# A minibinder against a DUF4139 domain-containing protein

## The starting design

The target is a DUF4139 domain-containing protein from the PVC group, possibly a single domain of it. Every structure and outcome here is a computer prediction, and none comes from an assay.

Target sequence: MLKVYRNAGDAGHLSYTGQSSFKYVPVDEDVELNLGAVANVVVEPKLMNFKSENYRFDTRGNVSGWDEIRTFSIEVRNTREIPVEVEIQRNFKTQYWDITRAGNSGTFEKVDLDTVKFTLTLEAGSIRKFEYTLRTYQGVRQENWRGN

Starting binder: NILEKLYEQLEKDYQELLKEAEAYVKKIGKPELLDEAFKSPLKFYERQRKSMLEEGENYKIIIRDKNGVIAIF

This is the structural model for those sequences.
């Protein structure tokens, strides 16, 4: 996914050290990330949609503000014979964001101005999938952010 | 397939941006900026196309079982 995205491979999924343990492009070229696979537990976030809206213009006609809306899907698979708890912490590049969730995303916490955490418990041999939609406020649109 | 849908949405966003830019320059009474207004949306679209998949996905993952932490990514 990060490799499928073809952007210098940084897409955040690449581990807390800033690089994925997978060095090569995923086989099927989907826009998905494999953020972790250990002892039969896999976490795969994927960008599903991207949209820009709420344009603002300056006196020269340039875009001075906008919103970016990204929808992510996160699939978590536990093929171990016992339950696991999976914490998924996501850091954003801005404090000006809103988030909505769909599906069973477990426990959700805002852990810092720019960071959220999902905590899921997966039974042995189970798969969970959820989505979240992130709106980020860019440029002068940040003046319209109401906080979270 | 998802990648194609992402680029299709970017094209839709660009078309909407063009409409809004035109409306804006007319609203402020500067229709002579129409040519310049179209250049700016195109440059913005090109930036968005490059950056759509870049960074914005920083994850830290901790996996635990009954015996404690088994992985951190």

The 73-residue binder has two helices followed by two strands. The helices lie across the target from L47 to R70, covering its aromatic F50, Y55, F57 and W66. Strand 1 pairs through its backbone with target E85 to N91, while strand 2 rests on target V38 and R80.

Each variant is built on the running best and compared with it. Mutations come in groups, so no single one can take the credit or blame. Residues belong to the binder unless marked as the target's.

## The helices and the strand edge

Variant 1 is L17→V/A21→G/E57→T. In helix 1, L17 packs against target Y55, F57 and V63, and A21 against target F57, while loop residue E57 grazes target Y5 and D10. Predicted binding is improved, making this the running best. V17 keeps both aromatic partners, G21 and T57 touch little, and R47 reaches target W66. Removing an acid near target D10 may help.

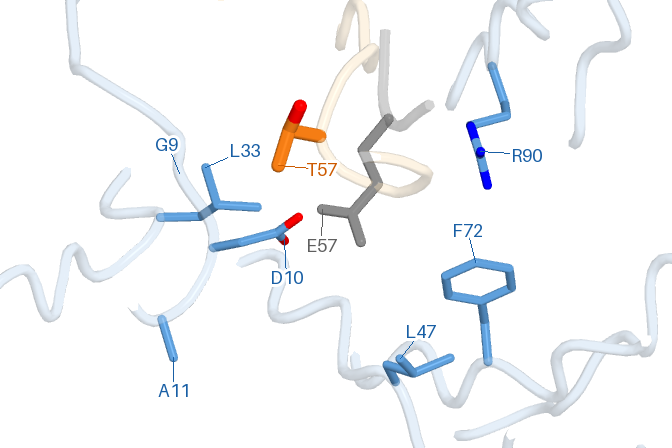
E57→T near target D10, L47, F72 and R90, with the old side chain gray, the new one orange and target residues blue. Each close-up shows one of several predicted models, with close polar atoms joined by dashes; a bond that most other predictions lack is treated as absent in the text.

Variant 2 adds E16→Q/L33→Y/S51→K. E16 lies on target Y55; in helix 2, L33 touches target R60 and the backbone of S51 hydrogen-bonds to target R70. Predicted affinity increases, and these mutations are carried forward. In a shifted pose, Q16 keeps its partner, Y33 adds target T59, and K51 packs on target F50 while forming a salt bridge with target E68. Lysine plausibly suits this spot because its long chain can cover a ring while its tip meets an acid.

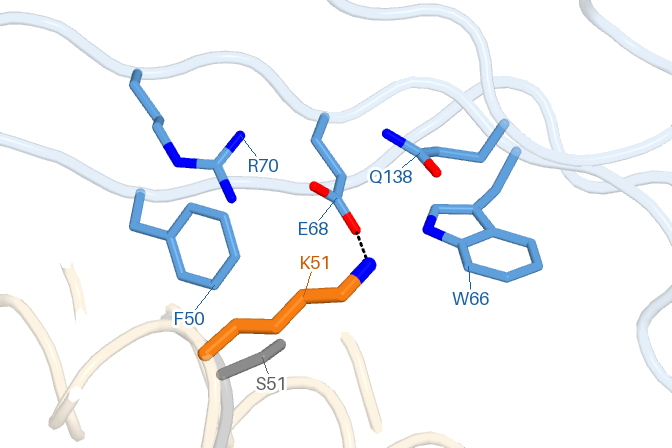
S51→K with target F50, W66, E68 and R70.

In variant 3, Q16→I/R47→M/D65→L replaces residues touching target Y55, W66 and R80/I82, respectively. Predicted binding is greatly reduced, and no reliable pose emerges. Leucine cannot reproduce the salt bridge from loop residue D65 to target R80, which is one possible cause.

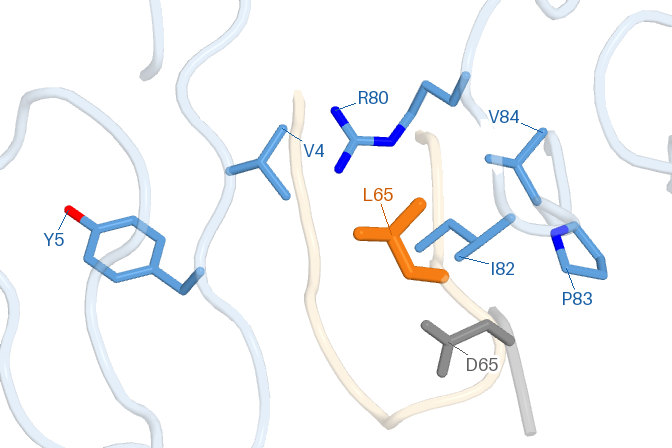
D65→L beside target R80, I82, P83 and V84.

Variant 4 is E20→Q/K51→L/R64→E/F73→L. E20 rests on target F57, K51 pairs with target E68, R64 in strand 1 pairs with target E85 and E87, and F73 in strand 2 now touches target L14 and F22. It scores far below the running best. Q20 keeps its contact and L73 moves to target V38, but L51 scarcely reaches the target. E64 retains the backbone pairing while facing two acids, so repulsion probably compounds the lost salt bridges.

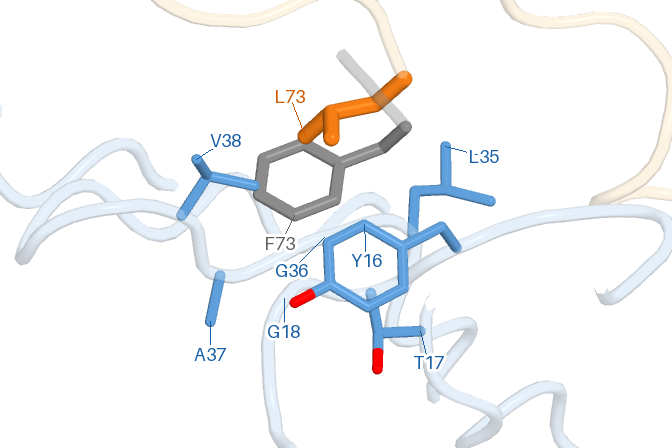
F73→L with target L35, G36, A37 and V38.

## Helix 2 and its neighbors

Variant 5, V17→L/K51→S/F73→I, changes the residues on target Y55, F50/E68 and L14/F22. It is expected to reduce affinity. L17 regains target F57 and V63, S51 hydrogen-bonds to target R70, and I73 only brushes target L35. The wider helix 1 packing apparently fails to offset the losses, including the bridge to target E68.

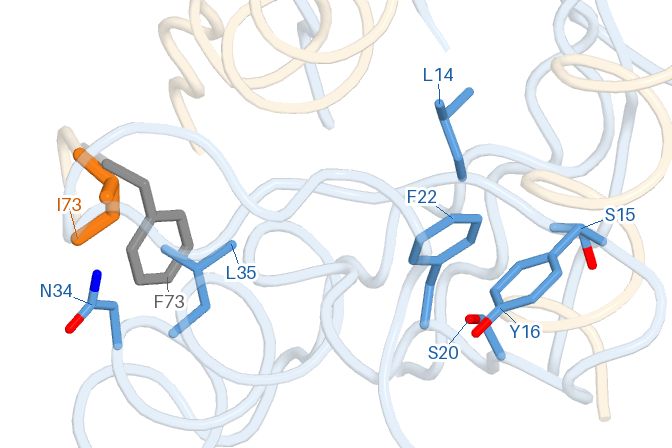
F73→I among target L14, Y16, F22 and L35.

Variant 6 is M52→S/E55→A/I62→M. M52 packs on target F50, and I62 pairs with the backbone of target E87. Loop residue E55 touches target L47 and F72 and forms salt bridges with target R70 and R90. Predicted affinity decreases. S52 and M62 keep their partners, whereas A55 makes only glancing contact, suggesting that the loop misses its acid.

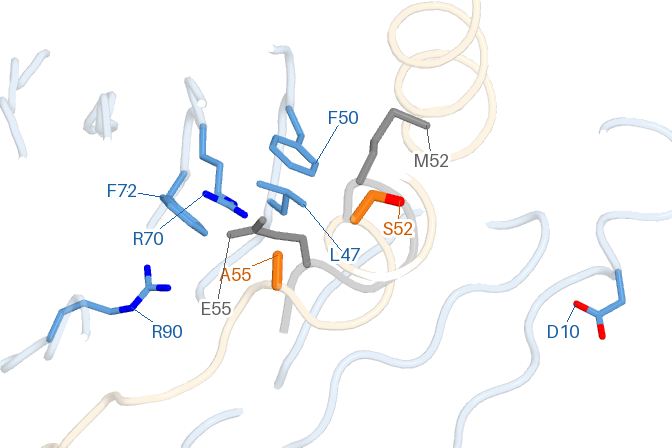
E55→A/M52→S near target L47, F50, R70 and R90.

D13→W/K51→W/L53→T makes variant 7. D13 in helix 1 hydrogen-bonds to target S52, K51 bridges to target E68, and L53 has no stable partner. Predicted binding is sharply reduced, with no trustworthy placement of the binder. Two bulky rings replacing charged residues may both crowd the interface and remove polar anchors.

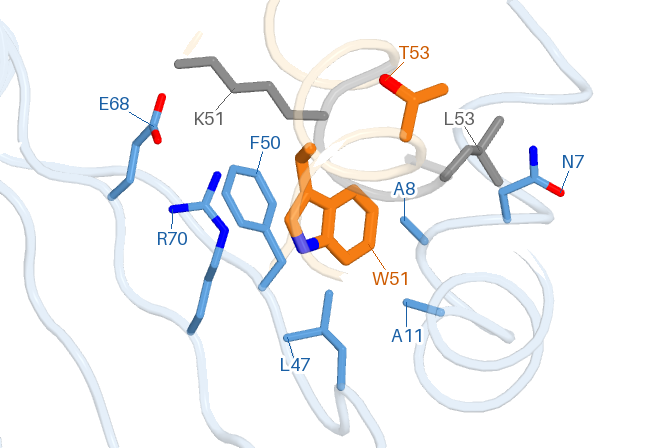
K51→W/L53→T with target L47, F50, E68 and R70.

Variant 8 combines L6→F/Y33→R/L53→N/R64→D. L6 in helix 1 packs on target L47, N49 and F50, Y33 on target T59 and R60, and R64 pairs with target E85 and E87; L53 is free. Predicted affinity decreases steeply, and the pose is uncertain. Charge could explain this, since R33 would approach an arginine and D64 two glutamates.

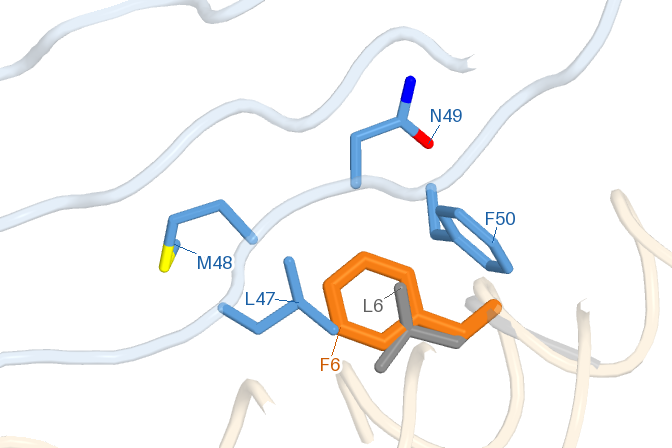
L6→F, overlaid on the earlier design's pose, with target L47, M48, N49 and F50.

## The strands and the aromatic face

Variant 9 is Y33→L/N58→D/A71→G/F73→Q. Y33 touches target T59 and R60, N58 pairs with target N91, A71 rests on target V38, and F73 on target L14 and F22. Predicted binding is essentially unchanged, and the running best stays. L33 keeps target R60, D58 trades its backbone pairing for a salt bridge to target R90, and G71 and Q73 largely let go. Either these strand 2 contacts matter little or the new bridge compensates.

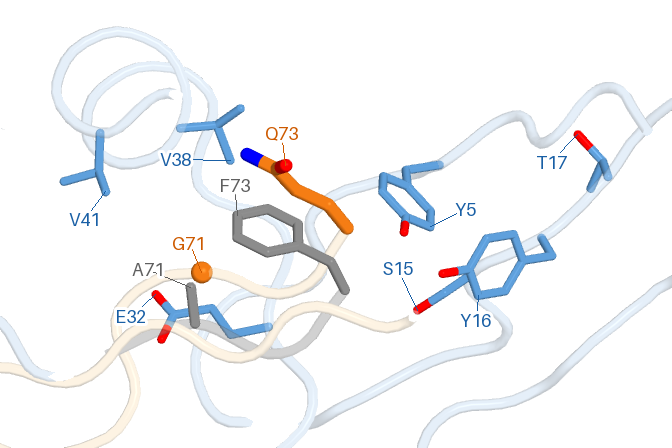
F73→Q/A71→G near target Y5, Y16, V38 and V41.

Variant 10, L6→I/Q16→R/F44→R, alters L6 on target L47, N49 and F50, Q16 on target Y55, and F44 in helix 2, which sits against target Y55, V63 and W66. It scores far below the running best. I6 slips off target F50, R16 hydrogen-bonds to the backbone of target S52, and R44 retains only target W66. A charged side chain is probably a poor substitute for phenylalanine in this hydrophobic cluster.

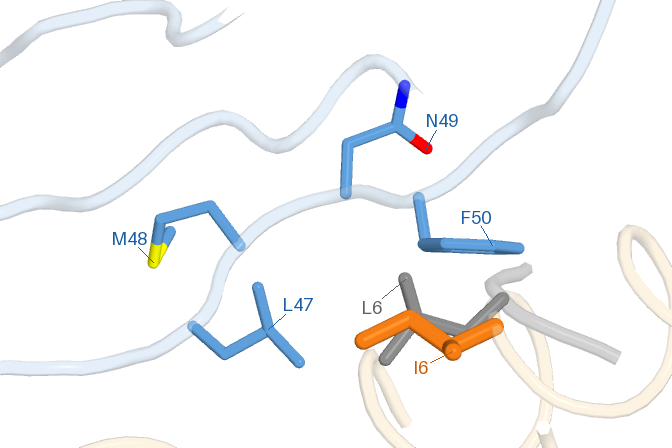
L6→I against target L47, M48, N49 and F50.

Variant 11 is R47→P/K51→I/R64→D, replacing the partners of target W66, E68 and E85/E87. It is expected to reduce affinity greatly. P47 loses contact, I51 barely reaches the target, and D64 sits beside like charges. Proline may also distort helix 2.

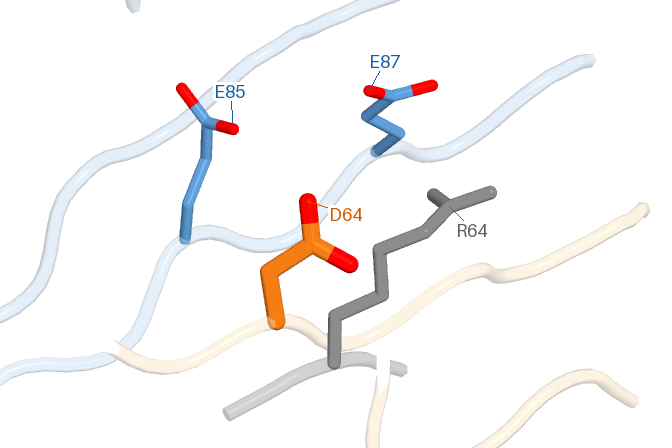
R64→D opposite target E85 and E87.

In variant 12, T57→F/R64→Y/F73→N, the old T57 has no lasting contact, R64 bridges to target E85 and E87, and F73 touches target L14 and F22. Predicted binding is much reduced. F57 finds target Y16, P45 and K46, and N73 keeps target F22, but in the shifted pose L6 and Q16 lose packing. Y64 lies on both glutamates without their salt bridges, suggesting that this site wants positive charge and not merely the absence of an acid.

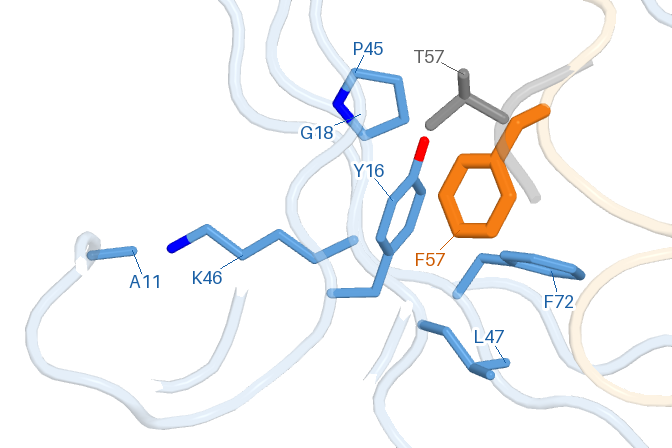
T57→F with target Y16, P45, K46 and L47.

## The loop before strand 1

Variant 13 is R47→A/M52→S/E55→I. These positions contact target W66, F50 and the R70/R90 pair, along with target L47 and F72. Predicted affinity decreases sharply, and the binder cannot be placed with confidence. Shorter helix side chains and an uncharged loop residue probably remove packing and salt bridges together.

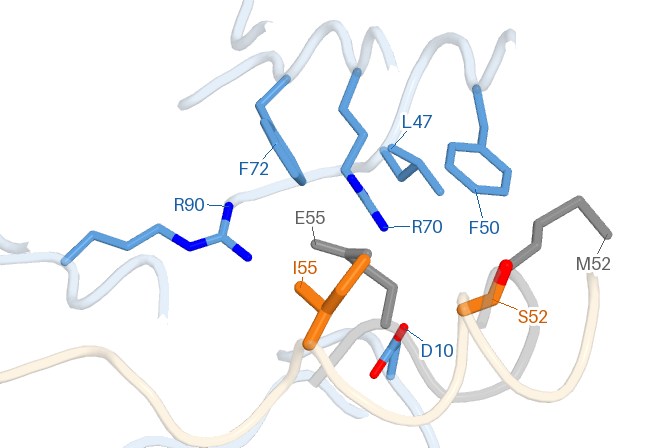
E55→I/M52→S, overlaid on the earlier design's pose, near target F50, R70, F72 and R90.

Variant 14 carries E20→R/E55→D/I72→M/F73→W. E20 touches target F57, E55 bridges to target R70 and R90, I72 has no regular partner, and F73 touches target L14 and F22. It scores far below the running best. R20 stays on target F57, D55 keeps both bridges, M72 grazes target L35, and W73 packs on target L33 and L35. The pose shifts and Q16 leaves target Y55, but the contacts do not clearly explain so large a drop.

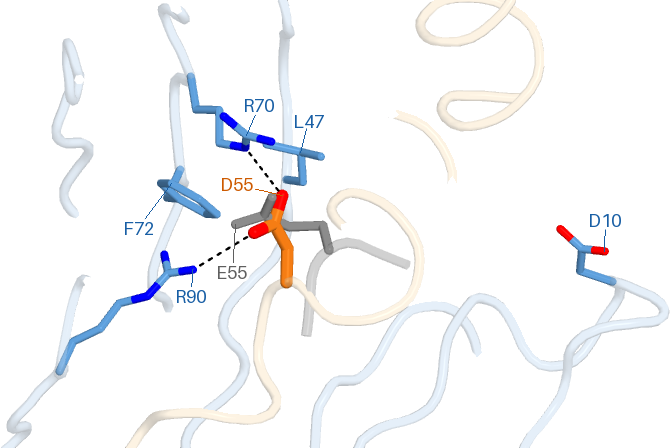
E55→D with target L47, R70, F72 and R90.

Variant 15 is P41→A/G56→K/T57→P/K60→L. P41 in helix 2 and T57 make no persistent contact, G56 brushes target R90, and K60 pairs with the backbone of target Q89. Predicted binding is improved, and this becomes the running best. A41 and K56 stay clear of the target, P57 packs on target Y24, F72 and R90, and L60 adds packing on target Q89. Proline may stiffen the loop against these rings, although E55 loses its bridge to target R90.

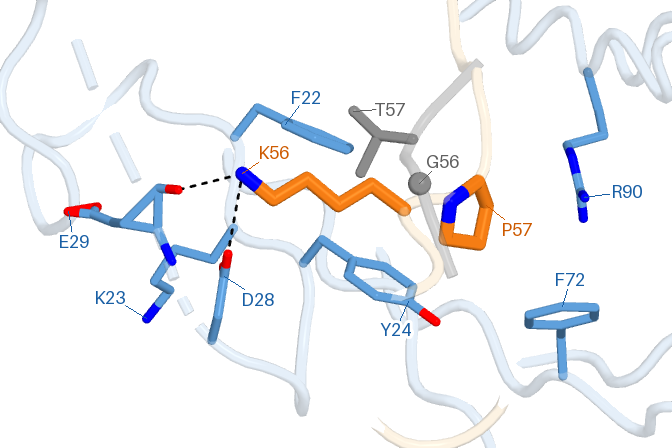
T57→P/G56→K beside target F22, Y24, F72 and R90.

Variant 16, F44→V/P57→W/A71→Y, changes F44 on target S52, Y55, V63 and W66, P57 on target Y24, F72 and R90, and A71 on target V38. Predicted affinity decreases. V44 keeps only target V63 and W66, W57 moves to target Y16, and Y71 adds target V4. The added bulk apparently cannot replace the packing lost at positions 44 and 57.

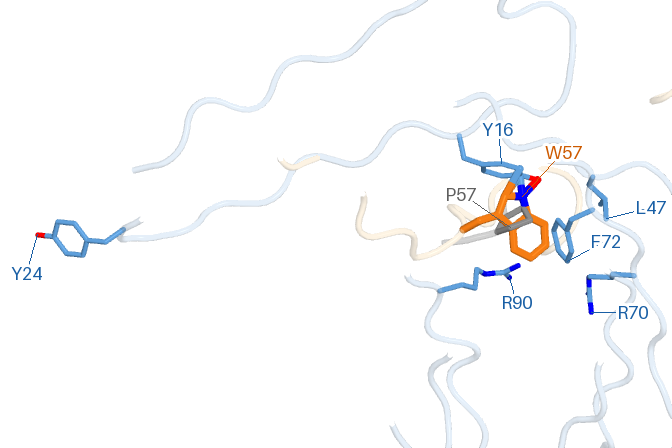
P57→W with target Y16, Y24, F72 and R90.

## The final design

The best design overall is variant 15, which also inherits the mutations of variants 1 and 2, with proline superseding threonine at position 57. It scores far above the start, and its interface is predicted with confidence.

Final binder: NILEKLYEQLEKDYQQVLKEGEAYVKKIGKPEYLDEAFKSALKFYERQRKKMLEEKPNYLIIIRDKNGVIAIF

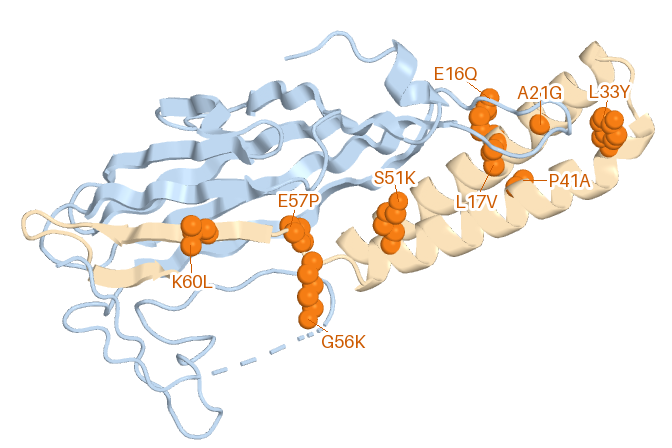
The final complex, with the target pale blue, the binder pale orange and side chains that differ from the start as orange spheres.

## What this target wants

The predictions favor a paired strand whose hydrophobic Y59, I61 and I63 pack against the target's sheet, though these three are never varied. On the helices, they favor L6 near target F50, F44 against target Y55, V63 and W66, and the long R47 over target W66. In the loop, compact P57 fares better than large aromatics.

They also favor matched charges: K51 for target E68, R64 for target E85 and E87, E55 for target R70, and D65 for target R80. Every variant replacing one of these scores below the running best, always alongside other mutations. The predictions argue most consistently against an acid at position 64 or a hydrophobic residue at 51, and give no support to extra bulk on strand 2.